Target, a helicase associated domain-containing protein from Parabacteroides goldsteinii: LLSAERIARMDAEGFIWTVDDVWMENYEKLQQFFSENNRWPTARENKLGSWCFVQRRALKKGELSSDRRSLLDKISFPWSLR

Starting binder, an antibody Fv: VH: DVQLQESGPSLVKPSQTLSLTCSVTGDSITRRGWSWIRKFPGNRLEYMGFVYSDGLTYYNPSLKSRISITRDTSKNQYYLDLNSVTTEDTATYYCANRQGEYWGQGTLVTVSA VL: DIVLTQSPATLSVTPGNSVSLSCRASQSVSFLLHWYQQKSHESPRLLIKYDDMLVSGIPSRFSGSGSGTDFTLSINSVETEDFGMYFCQQTFGFRSTFGGGTKLEIK

In silico complex, binder last:
Amino acid sequence: LLSAERIARMDAEGFIWTVDDVWMENYEKLQQFFSENNRWPTARENKLGSWCFVQRRALKKGELSSDRRSLLDKISFPWSLR
Amino acid sequence: DVQLQESGPSLVKPSQTLSLTCSVTGDSITRRGWSWIRKFPGNRLEYMGFVYSDGLTYYNPSLKSRISITRDTSKNQYYLDLNSVTTEDTATYYCANRQGEYWGQGTLVTVSA
Amino acid sequence: DIVLTQSPATLSVTPGNSVSLSCRASQSVSFLLHWYQQKSHESPRLLIKYDDMLVSGIPSRFSGSGSGTDFTLSINSVETEDFGMYFCQQTFGFRSTFGGGTKLEIK
């Protein structure tokens, strides 16, 4: 864990929490899917649905980065399906 | 340390095809999405289109019938072809990664008779 | 297409003062709004991505804020190297557009 002072210094020196381009490509595709369909893809429906499943599993396992979690929260991504 | 460099002609005649190459070093082009952007006289920027890391392309609808973006992964290059150019296509052309973190230096292309 | 309107068109400022640049979208772009700087004879340089995420290597005097349709780029204590053009860009869906730019110049 990084201290608050060290995190603030890293931010001041231009360090930011980033996501890679491929992850962002899927994120963009997910936003478009919701925009077009007013629903989220199901896990077996297509590759994007599988990607969503992977994000949910990563969260459950504590392996999802805070940046990725925050970005999915920003679009009200459903972490649990009923 | 990702670097991009545009190359191609600086002068193209009307009705010809404008063909540009973006050479990428410091990363594999299959790991990112890649864009073409142009800047017109008067400082207006236009997003022309992109290719995702998986090869899926999107083109600006105003250019749809004239534009093609392709890749050669063995050369680590991607390309712009713009057909049937007119003087209104005179601009500085940039290659960049989709997320906009890395840009080429830009190449001015003038379309004139 | 989503139109981005930047204001003011030109902003004159004395180094050391702080400024805010506006970008308004014709419809919501959520947080998919990015800010670039372009100086004469240079390529665009990404400053802020996804509304408020400062890009690595960009000075902390730059910050972004806003949501939906109204976005602001703030420069705290402008330095002489900050003068130039500033553009906003939206990437909502697959379509992307740029604003018309704000010129930041020395007063």

The site is a mostly helical surface mixing charged and hydrophobic side chains. Residues are numbered sequentially along each chain, not by an antibody scheme. All structures and binding effects here are computed, and would take experiments to confirm.

## Two tyrosines

Is the heavy-chain Tyr52Gln/light-chain Tyr50Met mutant predicted to bind less well than the starting design? Yes, far less well. In CDR-H2, Tyr52 lies against the target's Glu25 and Lys29 and hydrogen-bonds to Glu28; in CDR-L2, Tyr50 rests on the target's Met24. The mutant cannot be placed reliably, and either lost ring could be responsible.

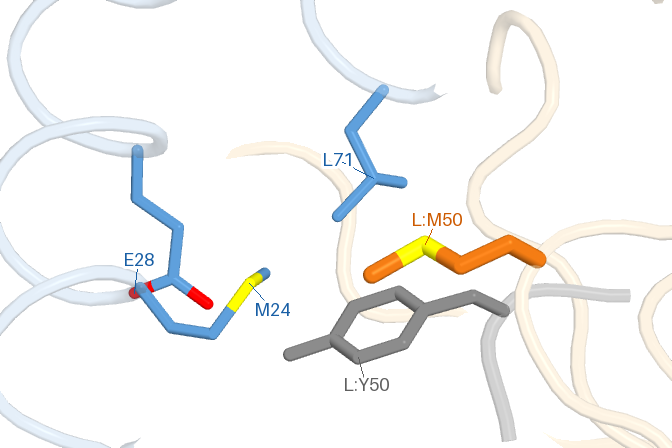
Light-chain Tyr50Met, with the old side chain gray, the new one orange and target Met24, Glu28 and Leu71 blue. Each close-up shows one of several predicted models, with close polar atoms joined by dashes; some don't hold up in repeat predictions, and the text doesn't count them.

## Exchanging rings

Would you expect heavy-chain Tyr52Trp/light-chain Phe94His to loosen the binder's hold? Yes, it is predicted to loosen. Tryptophan is bulkier and lacks the hydroxyl that probably reaches the target's Glu28, while histidine is more polar than the CDR-L3 phenylalanine lying against the target's Gln32. The new contacts are uncertain.

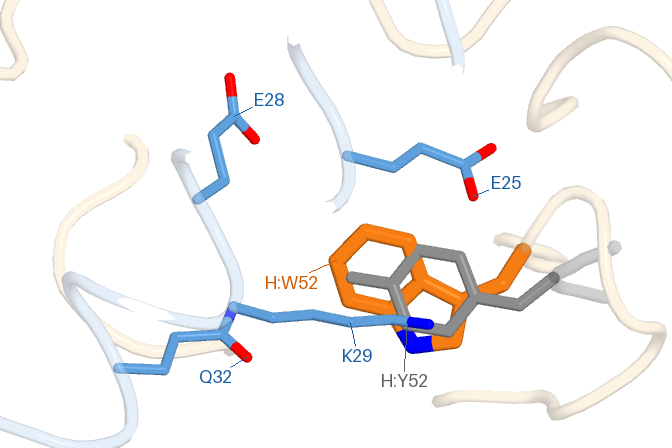
Heavy-chain Tyr52Trp with target Glu25, Glu28, Lys29 and Gln32.

## Heavy-chain 57 and 99

Does heavy-chain Thr57Ile/Gln99Gly disrupt association with the target? Yes, modelled association suffers. Thr57 has no lasting contact, but Gln99 in CDR-H3 leans on the target's Met24. Glycine removes that side chain and may make the loop floppier, though the two replacements are not separated.

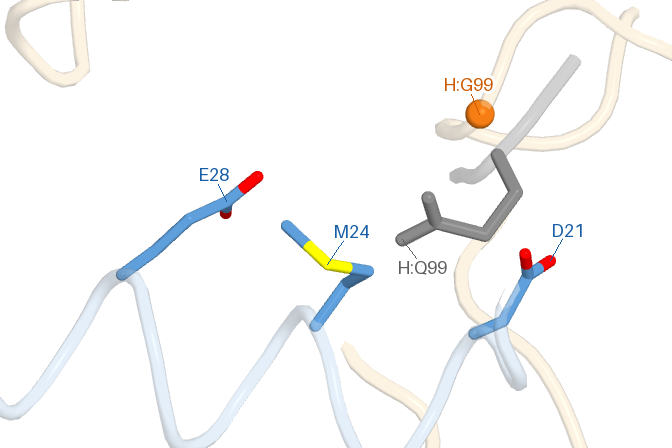
Heavy-chain Gln99Gly with target Asp21, Met24 and Glu28.

## An amide and an arginine

Does the heavy-chain Asp54Asn/light-chain Val55Arg mutant hold on more tightly? Seemingly not; its predicted grip loosens greatly. Asp54 forms a salt bridge with the target's Lys29, which neutral asparagine cannot do. Val55 makes no regular contact, so the lost charge is the likelier cause, though unproven.

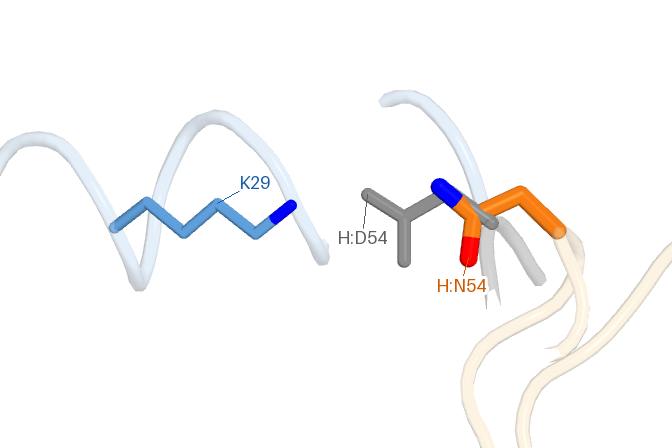
Heavy-chain Asp54Asn with target Lys29.

## Heavy-chain 53

True or false: relative to the running best, heavy-chain Ser53Ala would favor binding. False; it is predicted to disfavor binding. Ser53 hydrogen-bonds to the target's Glu25 through both backbone and side chain. Alanine lacks only the hydroxyl, which suggests that this small donor matters.

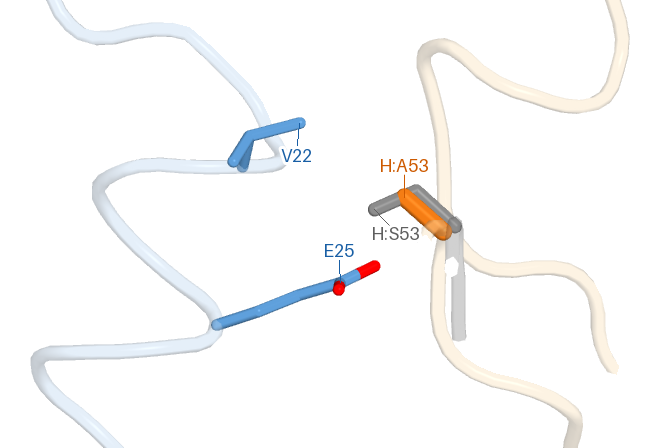
Heavy-chain Ser53Ala with target Val22 and Glu25.

## Heavy-chain 54

With heavy-chain Asp54Arg, would the binder hold the target more firmly? No, much less firmly, by prediction. No dependable pose emerges, but arginine would put a long, positive side chain where aspartate pairs with the target's Lys29. Together with the asparagine mutant, this points to a need for negative charge.

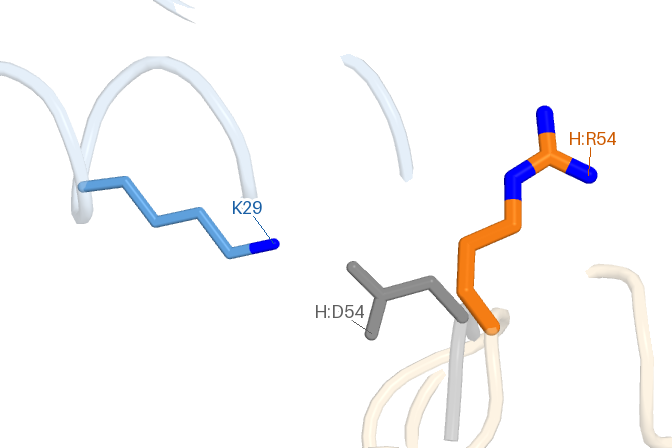
Heavy-chain Asp54Arg, overlaid on the earlier pose, with target Lys29.

## Light-chain 54

Is the light-chain Leu54Val mutant expected to bind less well than the running best? No, about as well. Neither side chain keeps contact with the target, so shortening this CDR-L2 residue appears to matter little. The starting design remains the running best.

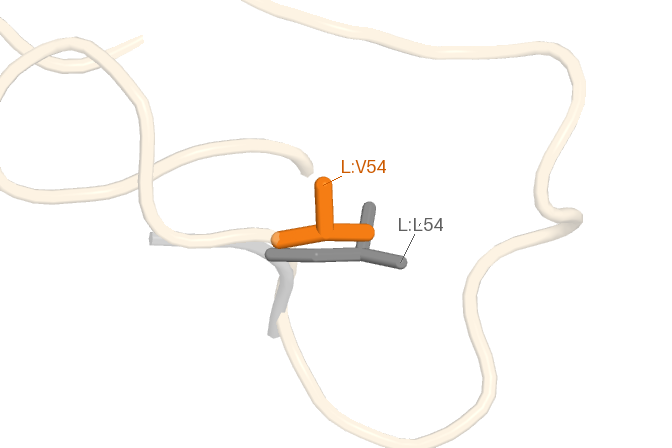
Light-chain Leu54Val, with the old binder overlaid on the new pose and no target residue close enough to draw.

## Heavy-chain 32 and 99

Would you expect heavy-chain Arg32Ala/Gln99Asn to loosen the hold? Yes, the modelled hold loosens sharply. Arg32 in CDR-H1 lies along the target's Asp21 and forms a salt bridge with it; alanine offers neither reach nor charge. Asparagine may also fall short of the target's Met24, so the loss could be shared.

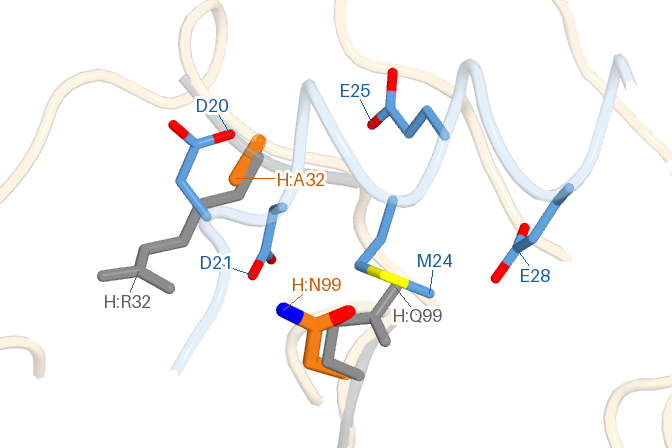
Heavy-chain Arg32Ala/Gln99Asn, overlaid on the earlier pose, with target Asp20, Asp21, Met24, Glu25 and Glu28.

## A glycine and a leucine

Does heavy-chain Gly33Asn/light-chain Leu54Lys disrupt association? Yes, severely, in the prediction. The backbone of Gly33 hydrogen-bonds to the target's Glu25, and a side chain might crowd that close approach. Leu54 has no lasting contact, but lysine there has not been tested alone.

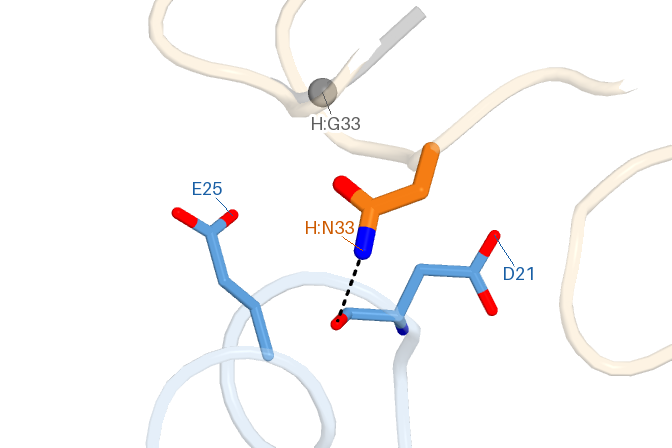
Heavy-chain Gly33Asn with target Asp21 and Glu25.

## Heavy-chain 52 and 97

Does the heavy-chain Tyr52Asn/Asn97Arg mutant hold on more tightly? Seemingly not; its computed grip is far weaker. Asparagine is probably too short to span the target's Glu25, Glu28 and Lys29 as tyrosine does. Arginine suits the charge of the target's Asp21, but may not fit where Asn97 hydrogen-bonds to it.

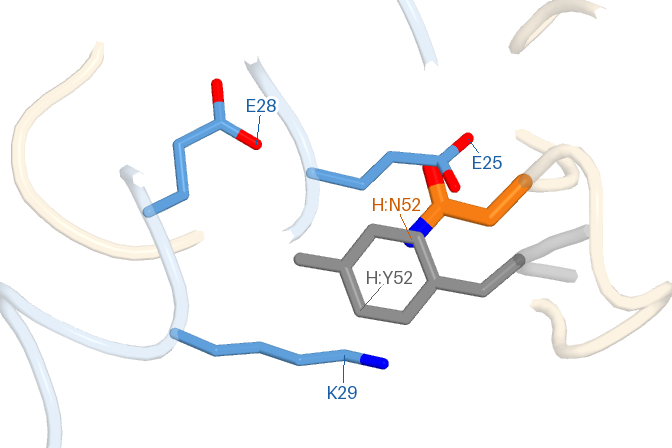
Heavy-chain Tyr52Asn with target Glu25, Glu28 and Lys29.

## Light-chain 54 and 94

True or false: light-chain Leu54Phe/Phe94Asp would favor binding. False; predicted binding weakens. Aspartate replaces the ring beside the target's Gln32 with a negative charge, perhaps unwelcome on an acid-rich helix. Phenylalanine adds bulk at a position without regular contact. With the pose uncertain, neither can be singled out.

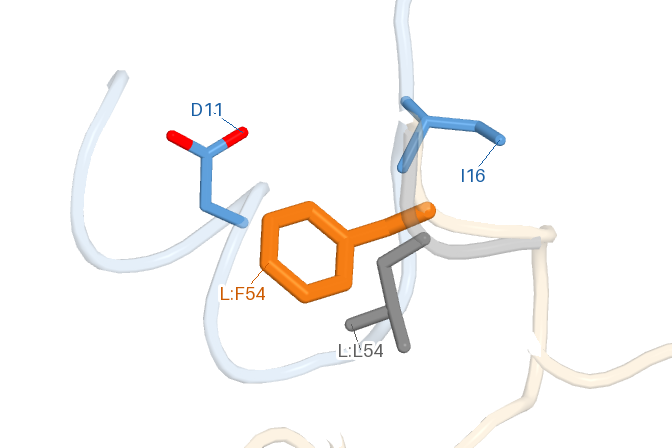
Light-chain Leu54Phe, overlaid on the earlier pose, with target Asp11 and Ile16.

## Two serines

Given heavy-chain Ser53Tyr/light-chain Ser56Asn, would the binder hold on more firmly? No, the predicted hold is far less firm. Tyrosine keeps a hydroxyl but carries it much farther out, probably beyond serine's bonding position at the target's Glu25. That fits the alanine result, although the change at Ser56, which has no lasting contact, may contribute.

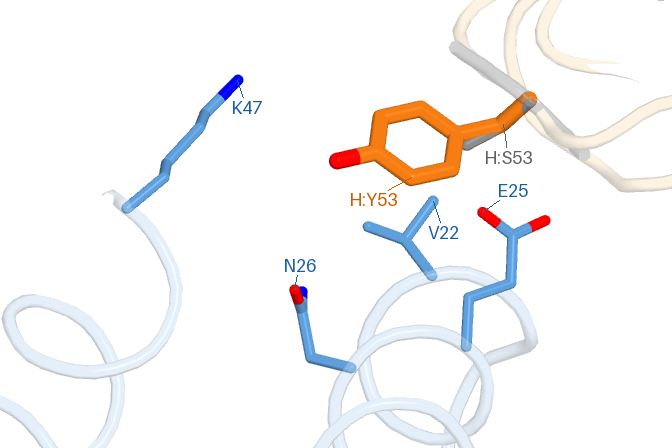
Heavy-chain Ser53Tyr, overlaid on the earlier pose, with target Val22, Glu25, Asn26 and Lys47.

## Heavy-chain 56 and light-chain 30

Is the heavy-chain Leu56Ile/light-chain Ser30Phe mutant predicted to bind less well than the running best? No, it binds better in the model. In CDR-L1, Ser30 only grazes the target's Gln31, whereas phenylalanine packs against it. Light-chain Phe92 also gains contact with the target's Gln31 and Ser35, while light-chain Phe31 leaves the target's Tyr27. Ile56 loses leucine's faint touch on the target's Lys29. Broader light-chain packing plausibly explains the gain, though neither replacement is isolated. Both carry forward in the new running best.

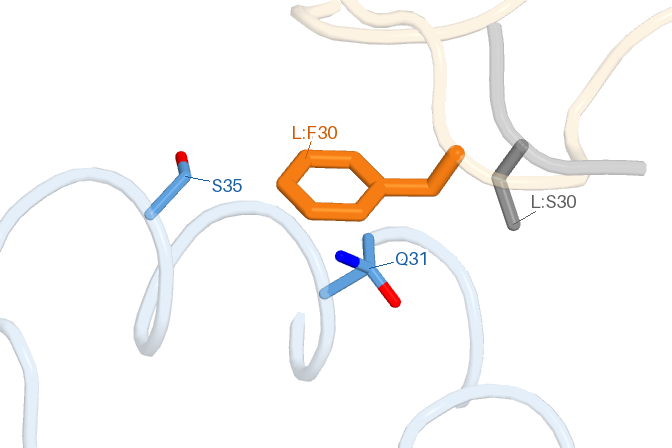
Light-chain Ser30Phe with target Gln31 and Ser35.

## Light-chain 50 and 94

Would you expect light-chain Tyr50His/Phe94Ala to loosen the hold? No, the predicted hold is about unchanged. Histidine preserves tyrosine's packing on the target's Met24 and Leu71, trading a hydrogen bond to Glu28 for a backbone-mediated one with Lys74. Alanine gives up the contact with the target's Gln32. Phe94 therefore seems dispensable here, unless histidine compensates. Neither replacement is kept.

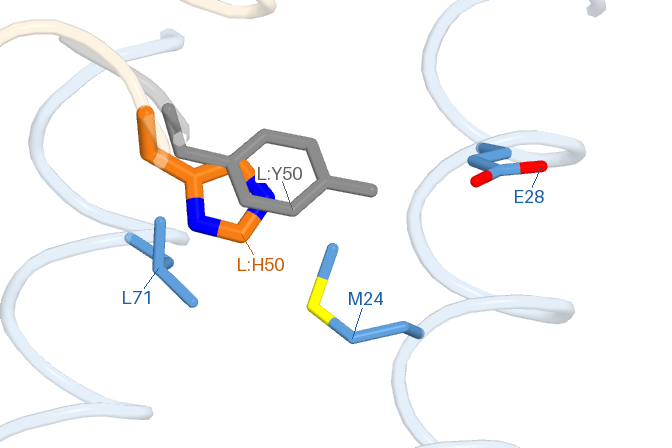
Light-chain Tyr50His with target Met24, Glu28 and Leu71.

## Heavy-chain 99 and 101

Does heavy-chain Gln99Gly/Glu101Tyr disrupt association? Yes, predicted association is badly disrupted. Tyrosine removes a like charge near the target's Asp21, which might seem helpful, but it adds bulk, and glycine strips away Gln99's packing on the target's Asp21 and Met24. Every mutant lacking Gln99 has fared worse, though always with a second replacement.

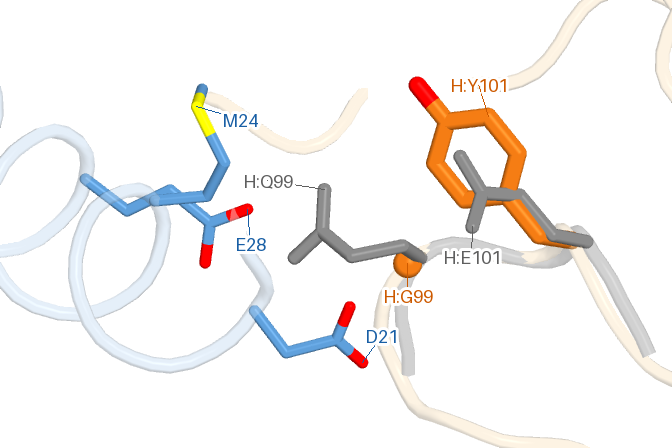
Heavy-chain Gln99Gly/Glu101Tyr, overlaid on the earlier pose, with target Asp21, Met24 and Glu28.

## Light-chain 96

Does the light-chain Ser96Thr mutant hold on more tightly? Seemingly yes, according to the prediction. Neither residue keeps contact with the target, although light-chain Met53 now packs against the target's Lys74. The extra methyl group may steady CDR-L3, but the contacts do not really explain the gain. Thr96 joins the running best.

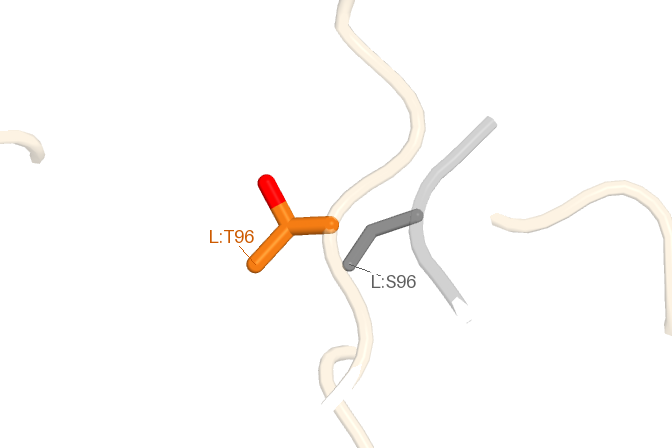
Light-chain Ser96Thr, with no target residue near enough to draw.

## A tyrosine and a methionine

True or false: heavy-chain Tyr52Lys/light-chain Met53Thr would favor binding. False; it is predicted to disfavor binding strongly. Lysine could attract the target's Glu25 and Glu28, but it lacks tyrosine's flat face and would sit near Lys29. Threonine probably cannot match methionine's reach across the target's Asp67, Leu71 and Lys74. The pose is unresolved, and either loss could dominate.

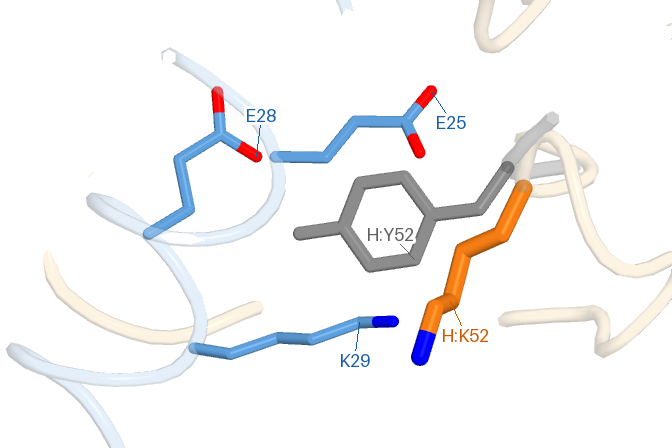
Heavy-chain Tyr52Lys, overlaid on the earlier pose, with target Glu25, Glu28 and Lys29.

## Light-chain 29 and 92

With light-chain Val29Lys/Phe92Asn, would the binder hold on more firmly? Yes, more firmly, by prediction. Position 29 has no lasting contact before or after, and Asn92 only brushes the target's Gln31 and Gln32, where phenylalanine packed on Gln31 and Ser35.

The neighbors rearrange. Light-chain Phe30 gains a backbone hydrogen bond with the target's Gln31, and light-chain Leu32 moves from the target's Gln31 to Tyr27. Light-chain Phe31 and Tyr50 lose the target's Lys74 and Tyr27, respectively, and heavy-chain Asp54 nears the like-charged target Glu25. The smaller residue at 92 may let CDR-L1 settle better, but credit belongs to the pair, and both are kept.

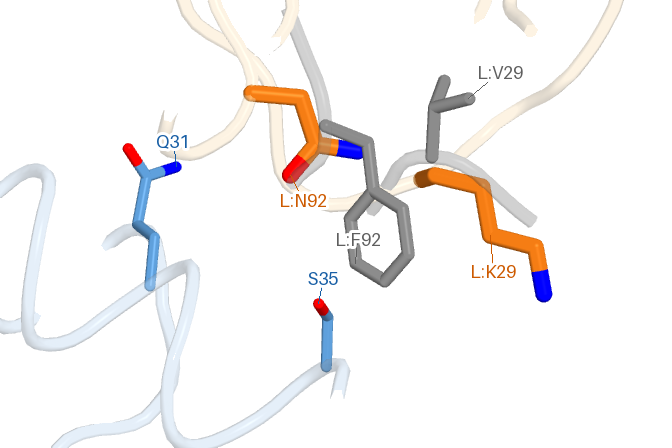
Light-chain Phe92Asn/Val29Lys with target Gln31 and Ser35.

## The final design

This mutant is the overall best, with a confidently modelled interface and far better predicted binding than the start. It carries heavy-chain Leu56Ile and light-chain Val29Lys/Ser30Phe/Phe92Asn/Ser96Thr.

Final sequence: VH: DVQLQESGPSLVKPSQTLSLTCSVTGDSITRRGWSWIRKFPGNRLEYMGFVYSDGITYYNPSLKSRISITRDTSKNQYYLDLNSVTTEDTATYYCANRQGEYWGQGTLVTVSA VL: DIVLTQSPATLSVTPGNSVSLSCRASQSKFFLLHWYQQKSHESPRLLIKYDDMLVSGIPSRFSGSGSGTDFTLSINSVETEDFGMYFCQQTNGFRTTFGGGTKLEIK

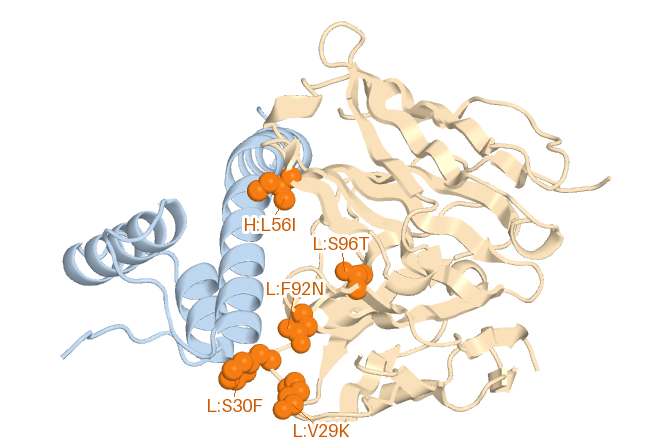
The final complex, with the target pale blue, the binder pale orange and side chains that differ from the start as orange spheres.

## What this target wants

The predictions favor a heavy chain matched to the target's charged helix. The clearest preferences are a small hydroxyl at heavy-chain 53 for the target's Glu25 and an acid at 54 for Lys29. Paired replacements also support keeping heavy-chain Arg32 and Asn97 for the target's Asp21, Gly33 for Glu25, Tyr52 across Glu25, Glu28 and Lys29, and Gln99 over Met24. Heavy-chain Arg98, never varied, forms a salt bridge with the target's Glu28.

The light chain has more latitude. The best model places its Phe30 against the target's Phe34 and Ile75, its Leu32 against Tyr27, Leu71 and Lys74, and a ring at 50 over Met24 and Leu71. Light-chain Asp51 pairs with the target's Lys74, Met53 reaches Asp67, and backbone hydrogen bonds from light-chain 30, 93 and 94 engage the target's Gln31 and Gln32. Threonine at light-chain 96 is favored, as is Lys29 together with Asn92.

The predictions argue against reversing the charge at heavy-chain 54, removing the hydroxyl at 53 and, less certainly, adding bulk at 33, 53 or 97, shortening 32 or 99, or replacing Tyr52.